User: The target is Immunity protein 63 domain-containing protein, from Xanthomonadaceae.

Target sequence: MCDKLGHEWPLYAVPRHDGSPHVEVSGDQLSYVVTERGSEFERRTTTSQDDLLYWLTSDMVFSLAGHYELNHREAGRDFRRIMFARELELMGRINPAWRERKEAEILDILARHPYRDENEA

Starting minibinder: MLSRSVKRKVLKIMKRLMEEEEFSDDFKELASRLLESENEENVLEALHEAFGRAFIFRILRKAVESGALTSEEYRQLYEEFERLEEKYR

Predicted complex (target, then binder):
């Protein structure tokens, strides 16, 4: 994992910049849980270890892509173009199936919220 | 420091988040009370203080996905998020 992303962290580590999700296990159920200061914000439950790892990795990749866009900005274009492309690149380095999964999610977002370039040039 | 335009957009995103069923009722009640009692000037800092970075990260993600932000507005929101993370580290 670290060599593919250029970061030093174990495969199952909670990413530093991902909003602090944690894992709960109950029998064969795995839960991705986001809590802070006594409030639970989100809970996703699965029996698939791949799902859980995908969700945790997606948070990390989102943070990395945001930072990347700020350092590689393109004037007049929807900034999401750079961010989404970077998310796909990073996911592809980690797991080609996760790249495909992330791409489907991005296409669904864009169907509802198409790119809007500022300059249209 | 966030512009008034970005602060207004953050408030709209917050209101949409409060309408989604993915958050607990306890969280929605507390967030609604903060939005009613808070002015636009300090809303993001108040939310960070009350709910921490996990909620602010959710705001940032929803803002990106919605396409509601220009590139400059995204930069302002991202930098304010980083400032709050440093301040409350």

Every structure and binding outcome here is predicted, and none is measured.

What does F55I/R61S/V64N do to the binder?

Advisor: Binder F55 grazes target F41. R61 forms a salt bridge with target D59, near R44 and against F62, while V64 meets target F62, F79, R80 and M83. The mutant is predicted to bind worse, so the starting design remains the template. I55 rests on F41, but S61 loses the bridge and N64 leaves F62 and M83. Either loss could be responsible.

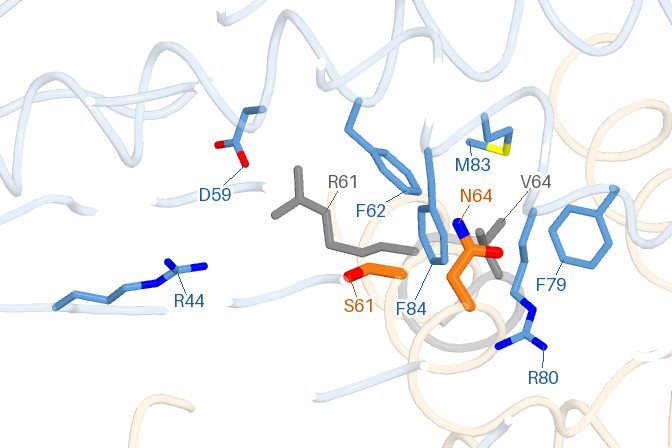
V64N and R61S, with old side chains gray, new ones orange and target residues blue, including D59, F62 and M83. Only one of the repeated predictions is pictured each time, with dashes for its possible hydrogen bonds; the text follows the consensus of the predictions, so the two can differ.

User: What about R58Y?

Advisor: Binder R58 hydrogen-bonds to target Y32 and pairs with E42, near R44. The substitution is a predicted loss. Tyrosine lies against target F41 and E42 but cannot supply the positive charge, which probably matters even though binder R61 now pairs with E42.

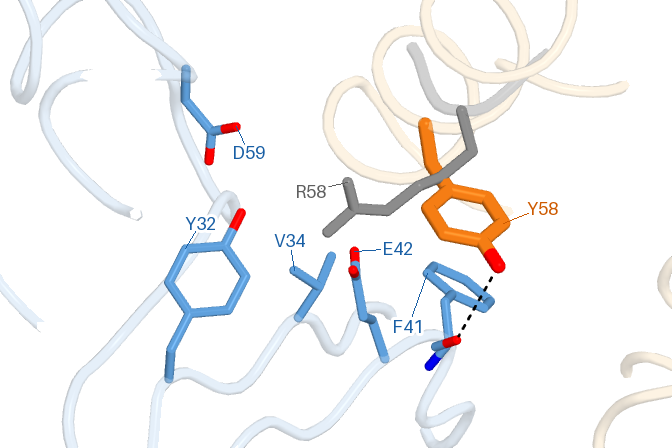
R58Y with target Y32, F41 and E42.

User: And F27I/F57R/E65L?

Advisor: Binder F27 touches target F41, F57 meets target D18, D59 and F62, and E65 contacts target I109 while its backbone bonds to R80. This mutant is predicted to bind better and becomes the template. I27 keeps F41, R57 only skims the target, and L65 adds target F84. Leucine plausibly suits that nonpolar patch better than glutamate, though no substitution can be credited alone.

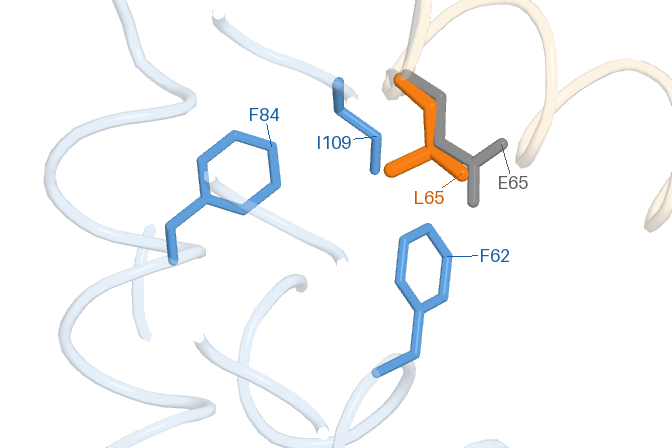
E65L with target F62, F84 and I109.

User: How does S66A fare?

Advisor: Binder S66 rests against target H113 and bonds to it through its backbone. Predicted binding is about the same, and the template keeps serine. Alanine still touches H113 without that bond, and contacts gained and lost elsewhere may balance out.

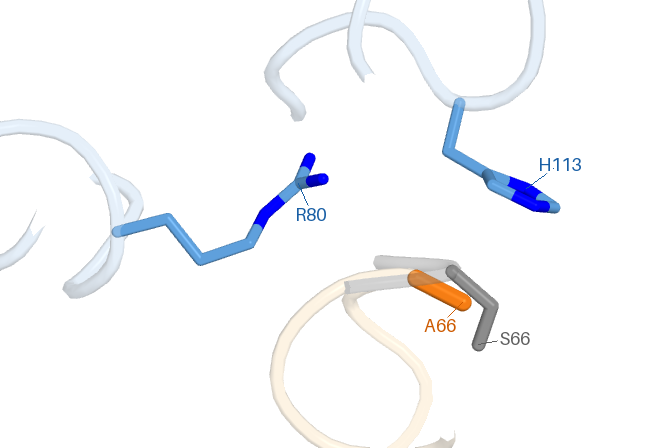
S66A with target R80 and H113.

User: What happens with S71N/F81I?

Advisor: Binder S71 hydrogen-bonds to target R73 and E118, while F81 has no lasting contact. The pair gives a predicted gain and is carried forward. N71 bonds to the backbone of target R77 and F79 and leans on F79; I81 stays off the interface. The longer amide may fit this target loop better, but its effect is not isolated.

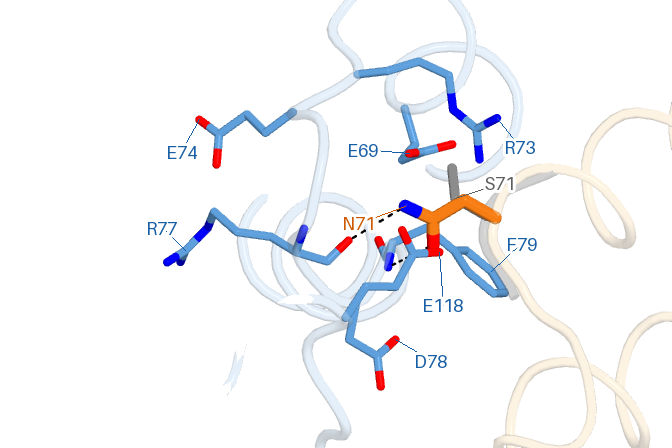
S71N with target R73, R77, F79 and E118.

User: And S24K/H48W/R53Y?

Advisor: Binder S24 has no stable partner, and the H48 backbone bonds to target R37. R53 touches target D18 and bonds to its backbone, while its own backbone bonds to target E36. The mutant is predicted to bind worse. W48 adds contact with R37 and K24 remains free, but Y53 gives up D18, a possible cause.

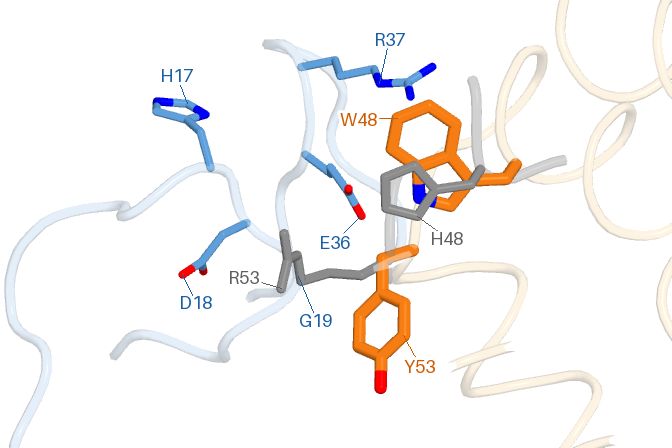
R53Y and H48W with target D18, E36 and R37.

User: What does E49D/F55V/Y74D do?

Advisor: The binder's E49 backbone bonds to target R37, and F55 touches target F41. Y74 lies against target L70, F79 and M83 and bonds to the G66 backbone. The predicted loss is large. No reliable pose emerges, so the new contacts are unknown. A charge placed against that nonpolar surface is one plausible culprit.

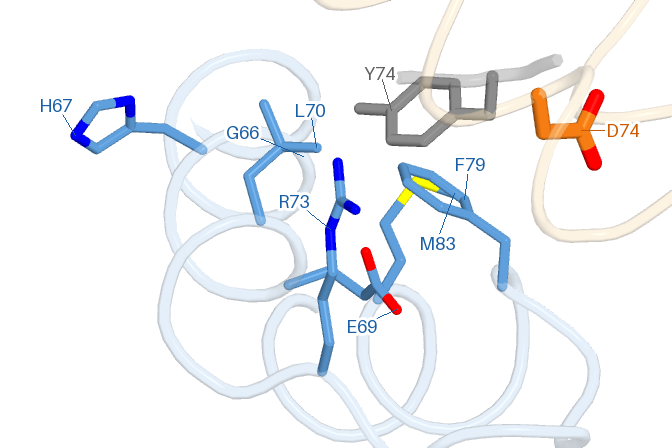
Y74D with target G66, L70, F79 and M83.

User: How about S24V/R57Q/Y78A?

Advisor: Binder S24 has no regular contact, R57 brushes target G19, and Y78 rests on target L70. This mutant is predicted to bind far worse. It cannot be placed on the target with confidence. Removing the ring beside L70 may contribute, but there are no new contacts to settle the cause.

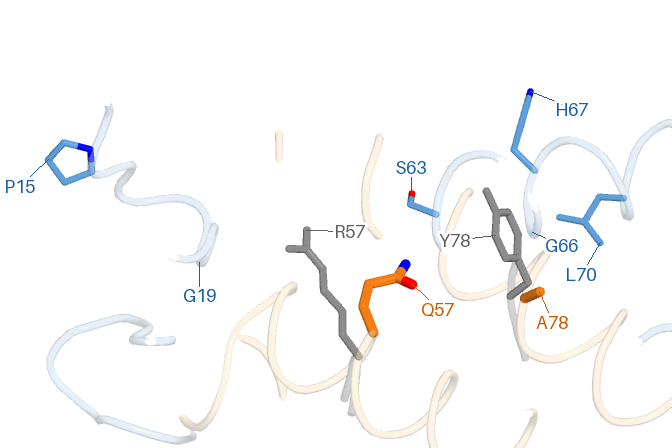
Y78A and R57Q with target G19, H67 and L70.

User: What does R58Y do on the current template?

Advisor: Here binder R58 lies against target E42 and forms a salt bridge with it. Again the mutant is predicted to bind worse. Tyrosine hardly reaches E42, which points to the missing charge pair.

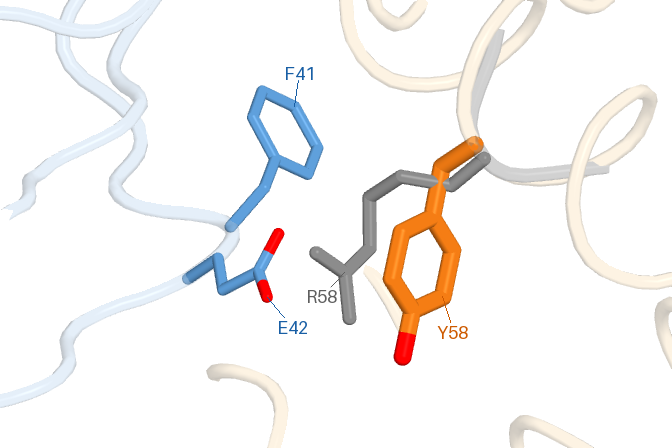
R58Y with target F41 and E42.

User: And G52I?

Advisor: G52, in the loop before the binder's fourth helix, lightly touches target E36 and R37. The result is a large predicted loss. The binder shifts, I52 finds no stable contact, and the backbone bonds from binder H48 and E49 to R37 disappear. The loop probably needs glycine's small size or backbone freedom.

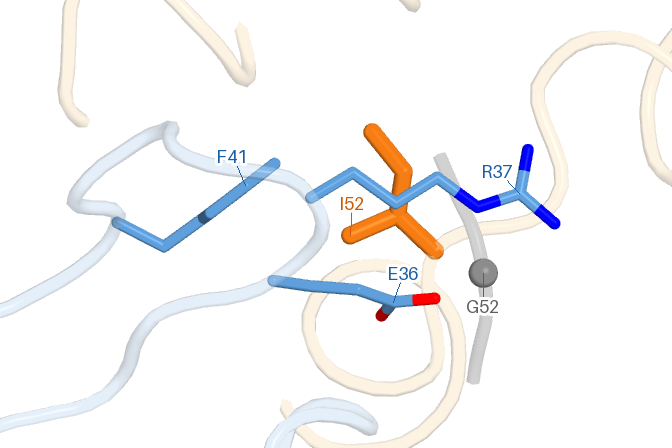
G52I with target E36, R37 and F41.

User: What about R53Y/N71M?

Advisor: Binder R53 engages target D18 and E36, and N71 hydrogen-bonds to target R73, R77 and F79. The mutant is predicted to bind far worse. In an altered pose, Y53 keeps only E36, and M71 sits among target G66, L70, F79 and M83. Methionine cannot reproduce the amide's hydrogen bonds, so losing polar anchors at both sites may let the binder slide.

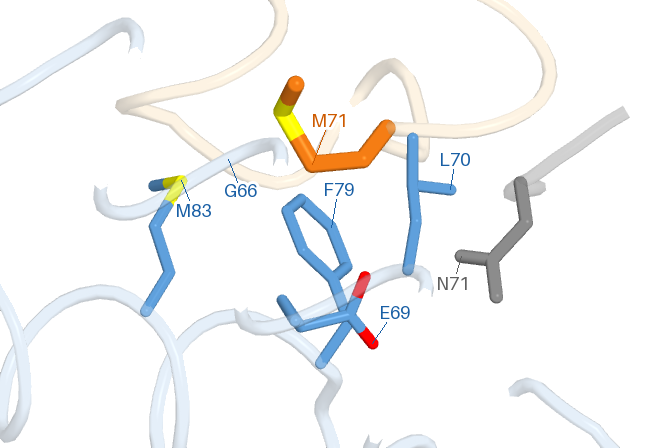
N71M with target G66, L70, F79 and M83, the old binder overlaid on the new pose.

User: How does D26E/R53K/Y74S fare?

Advisor: Binder D26 bonds to target S39, R53 to target D18 and E36, and Y74 to target G66 while covering L70, F79 and M83. A large predicted loss follows. E26 only grazes S39, K53 loses D18, and S74 retains just F79. Both mutants that remove the Y74 ring fare badly, suggesting that it matters, though neither changes it alone.

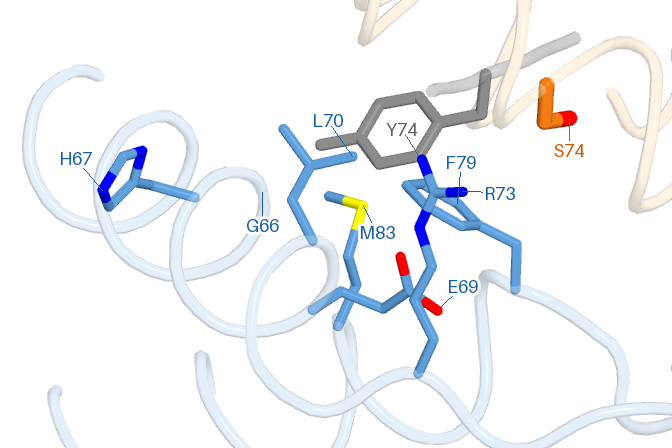
Y74S with target G66, L70, F79 and M83.

User: And V64I?

Advisor: V64, on the binder's fourth helix, nestles among target F62, F79 and M83. The mutant is predicted to bind better and becomes the template. Isoleucine keeps the same partners, and neighboring binder L65 now reaches F62. The extra carbon probably fills this hydrophobic site more snugly.

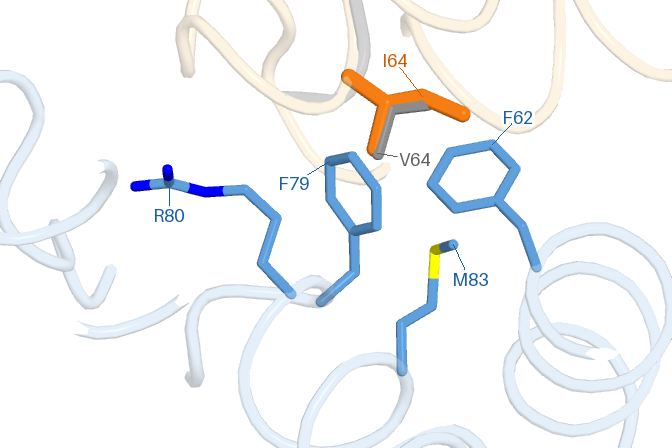
V64I with target F62, F79 and M83.

User: What happens with R58F/R61K?

Advisor: Binder R58 pairs with target E42, and R61 lies along target F62. Together the substitutions bring a predicted loss. F58 scarcely meets E42, while K61 keeps F62 but sits near the positive target R44. Both the missing salt bridge and repulsion could contribute.

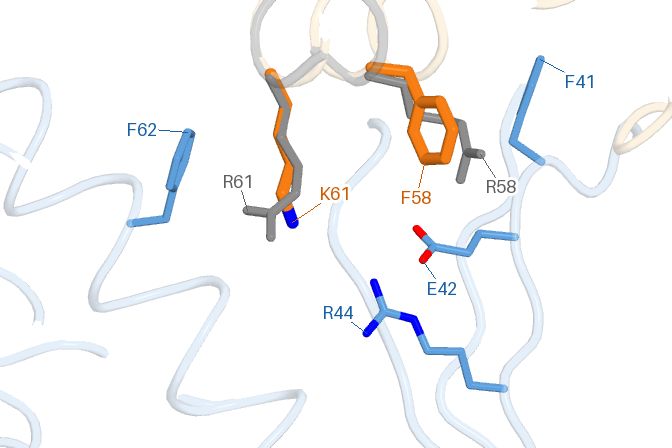
R58F and R61K with target E42, R44 and F62.

User: What about S24P/R53P/R75K?

Advisor: Binder S24 lacks a steady partner, R53 bonds to target D18 and E36, and R75 touches target L70 near R73. This mutant is predicted to bind worse. P24 brushes target E40 and K75 keeps L70, but P53 touches E36 without either hydrogen bond, and binder Y78 loses its bond to target H67. Proline's inability to donate hydrogen bonds may be part of the reason.

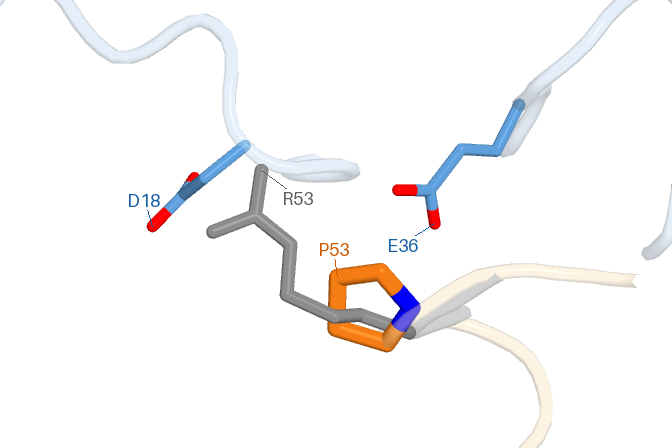
R53P with target D18 and E36.

User: And R58F by itself?

Advisor: Binder R58 has its salt bridge to target E42 in the template. Replacing it is a predicted loss. Phenylalanine only skims target F41 and E42, and binder R61 now lies near target R44. As with tyrosine, a ring apparently cannot stand in for the charge.

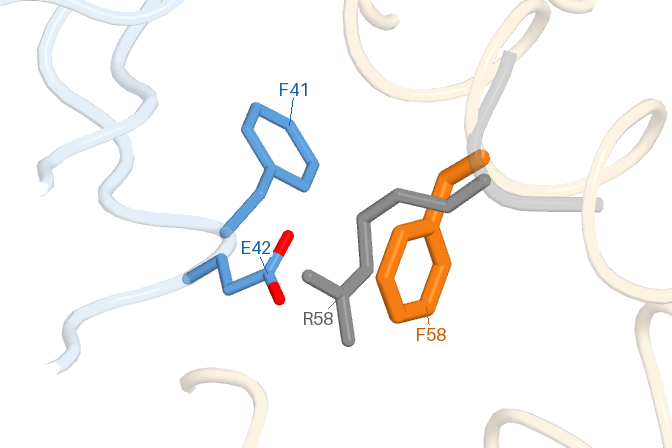
R58F with target F41 and E42.

User: Which design is best overall?

Advisor: The template carrying F27I/F57R/V64I/E65L/S71N/F81I is predicted to bind far better than the start, with a confidently modelled interface.

Its sequence: MLSRSVKRKVLKIMKRLMEEEEFSDDIKELASRLLESENEENVLEALHEAFGRAFIRRILRKAILSGALTNEEYRQLYEEIERLEEKYR

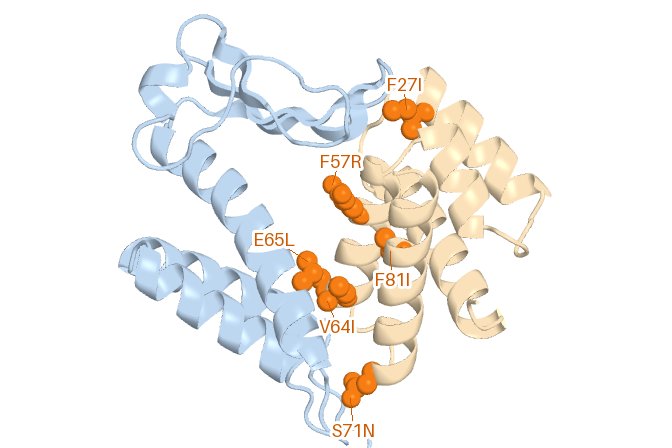
The whole final complex, with the target pale blue, the binder pale orange and side chains that differ from the start as orange spheres.

User: What does this target want from a binder?

Advisor: The predictions favor hydrophobic side chains against target F62, F79, M83, F84 and I109: isoleucine at binder position 64 and probably leucine at 65. They also favor tyrosines at binder 74 and 78, which cover target L70 and bond to G66 and H67, and asparagine at 71 for the target's R77 and F79 backbone, although that evidence comes from combined substitutions.

Across the interface, nonpolar binder I27, F51, A54 and F55 surround target F41. Nearby, the predictions favor arginine at binder 58 for target E42, glycine at 52, and probably arginine at 53 for target D18.

They argue against aromatic rings at binder 58 and bulk at 52. More tentatively, they also disfavor small or polar replacements at 64, 74 and 78, and side chains that give up the hydrogen bonds at 53 and 71.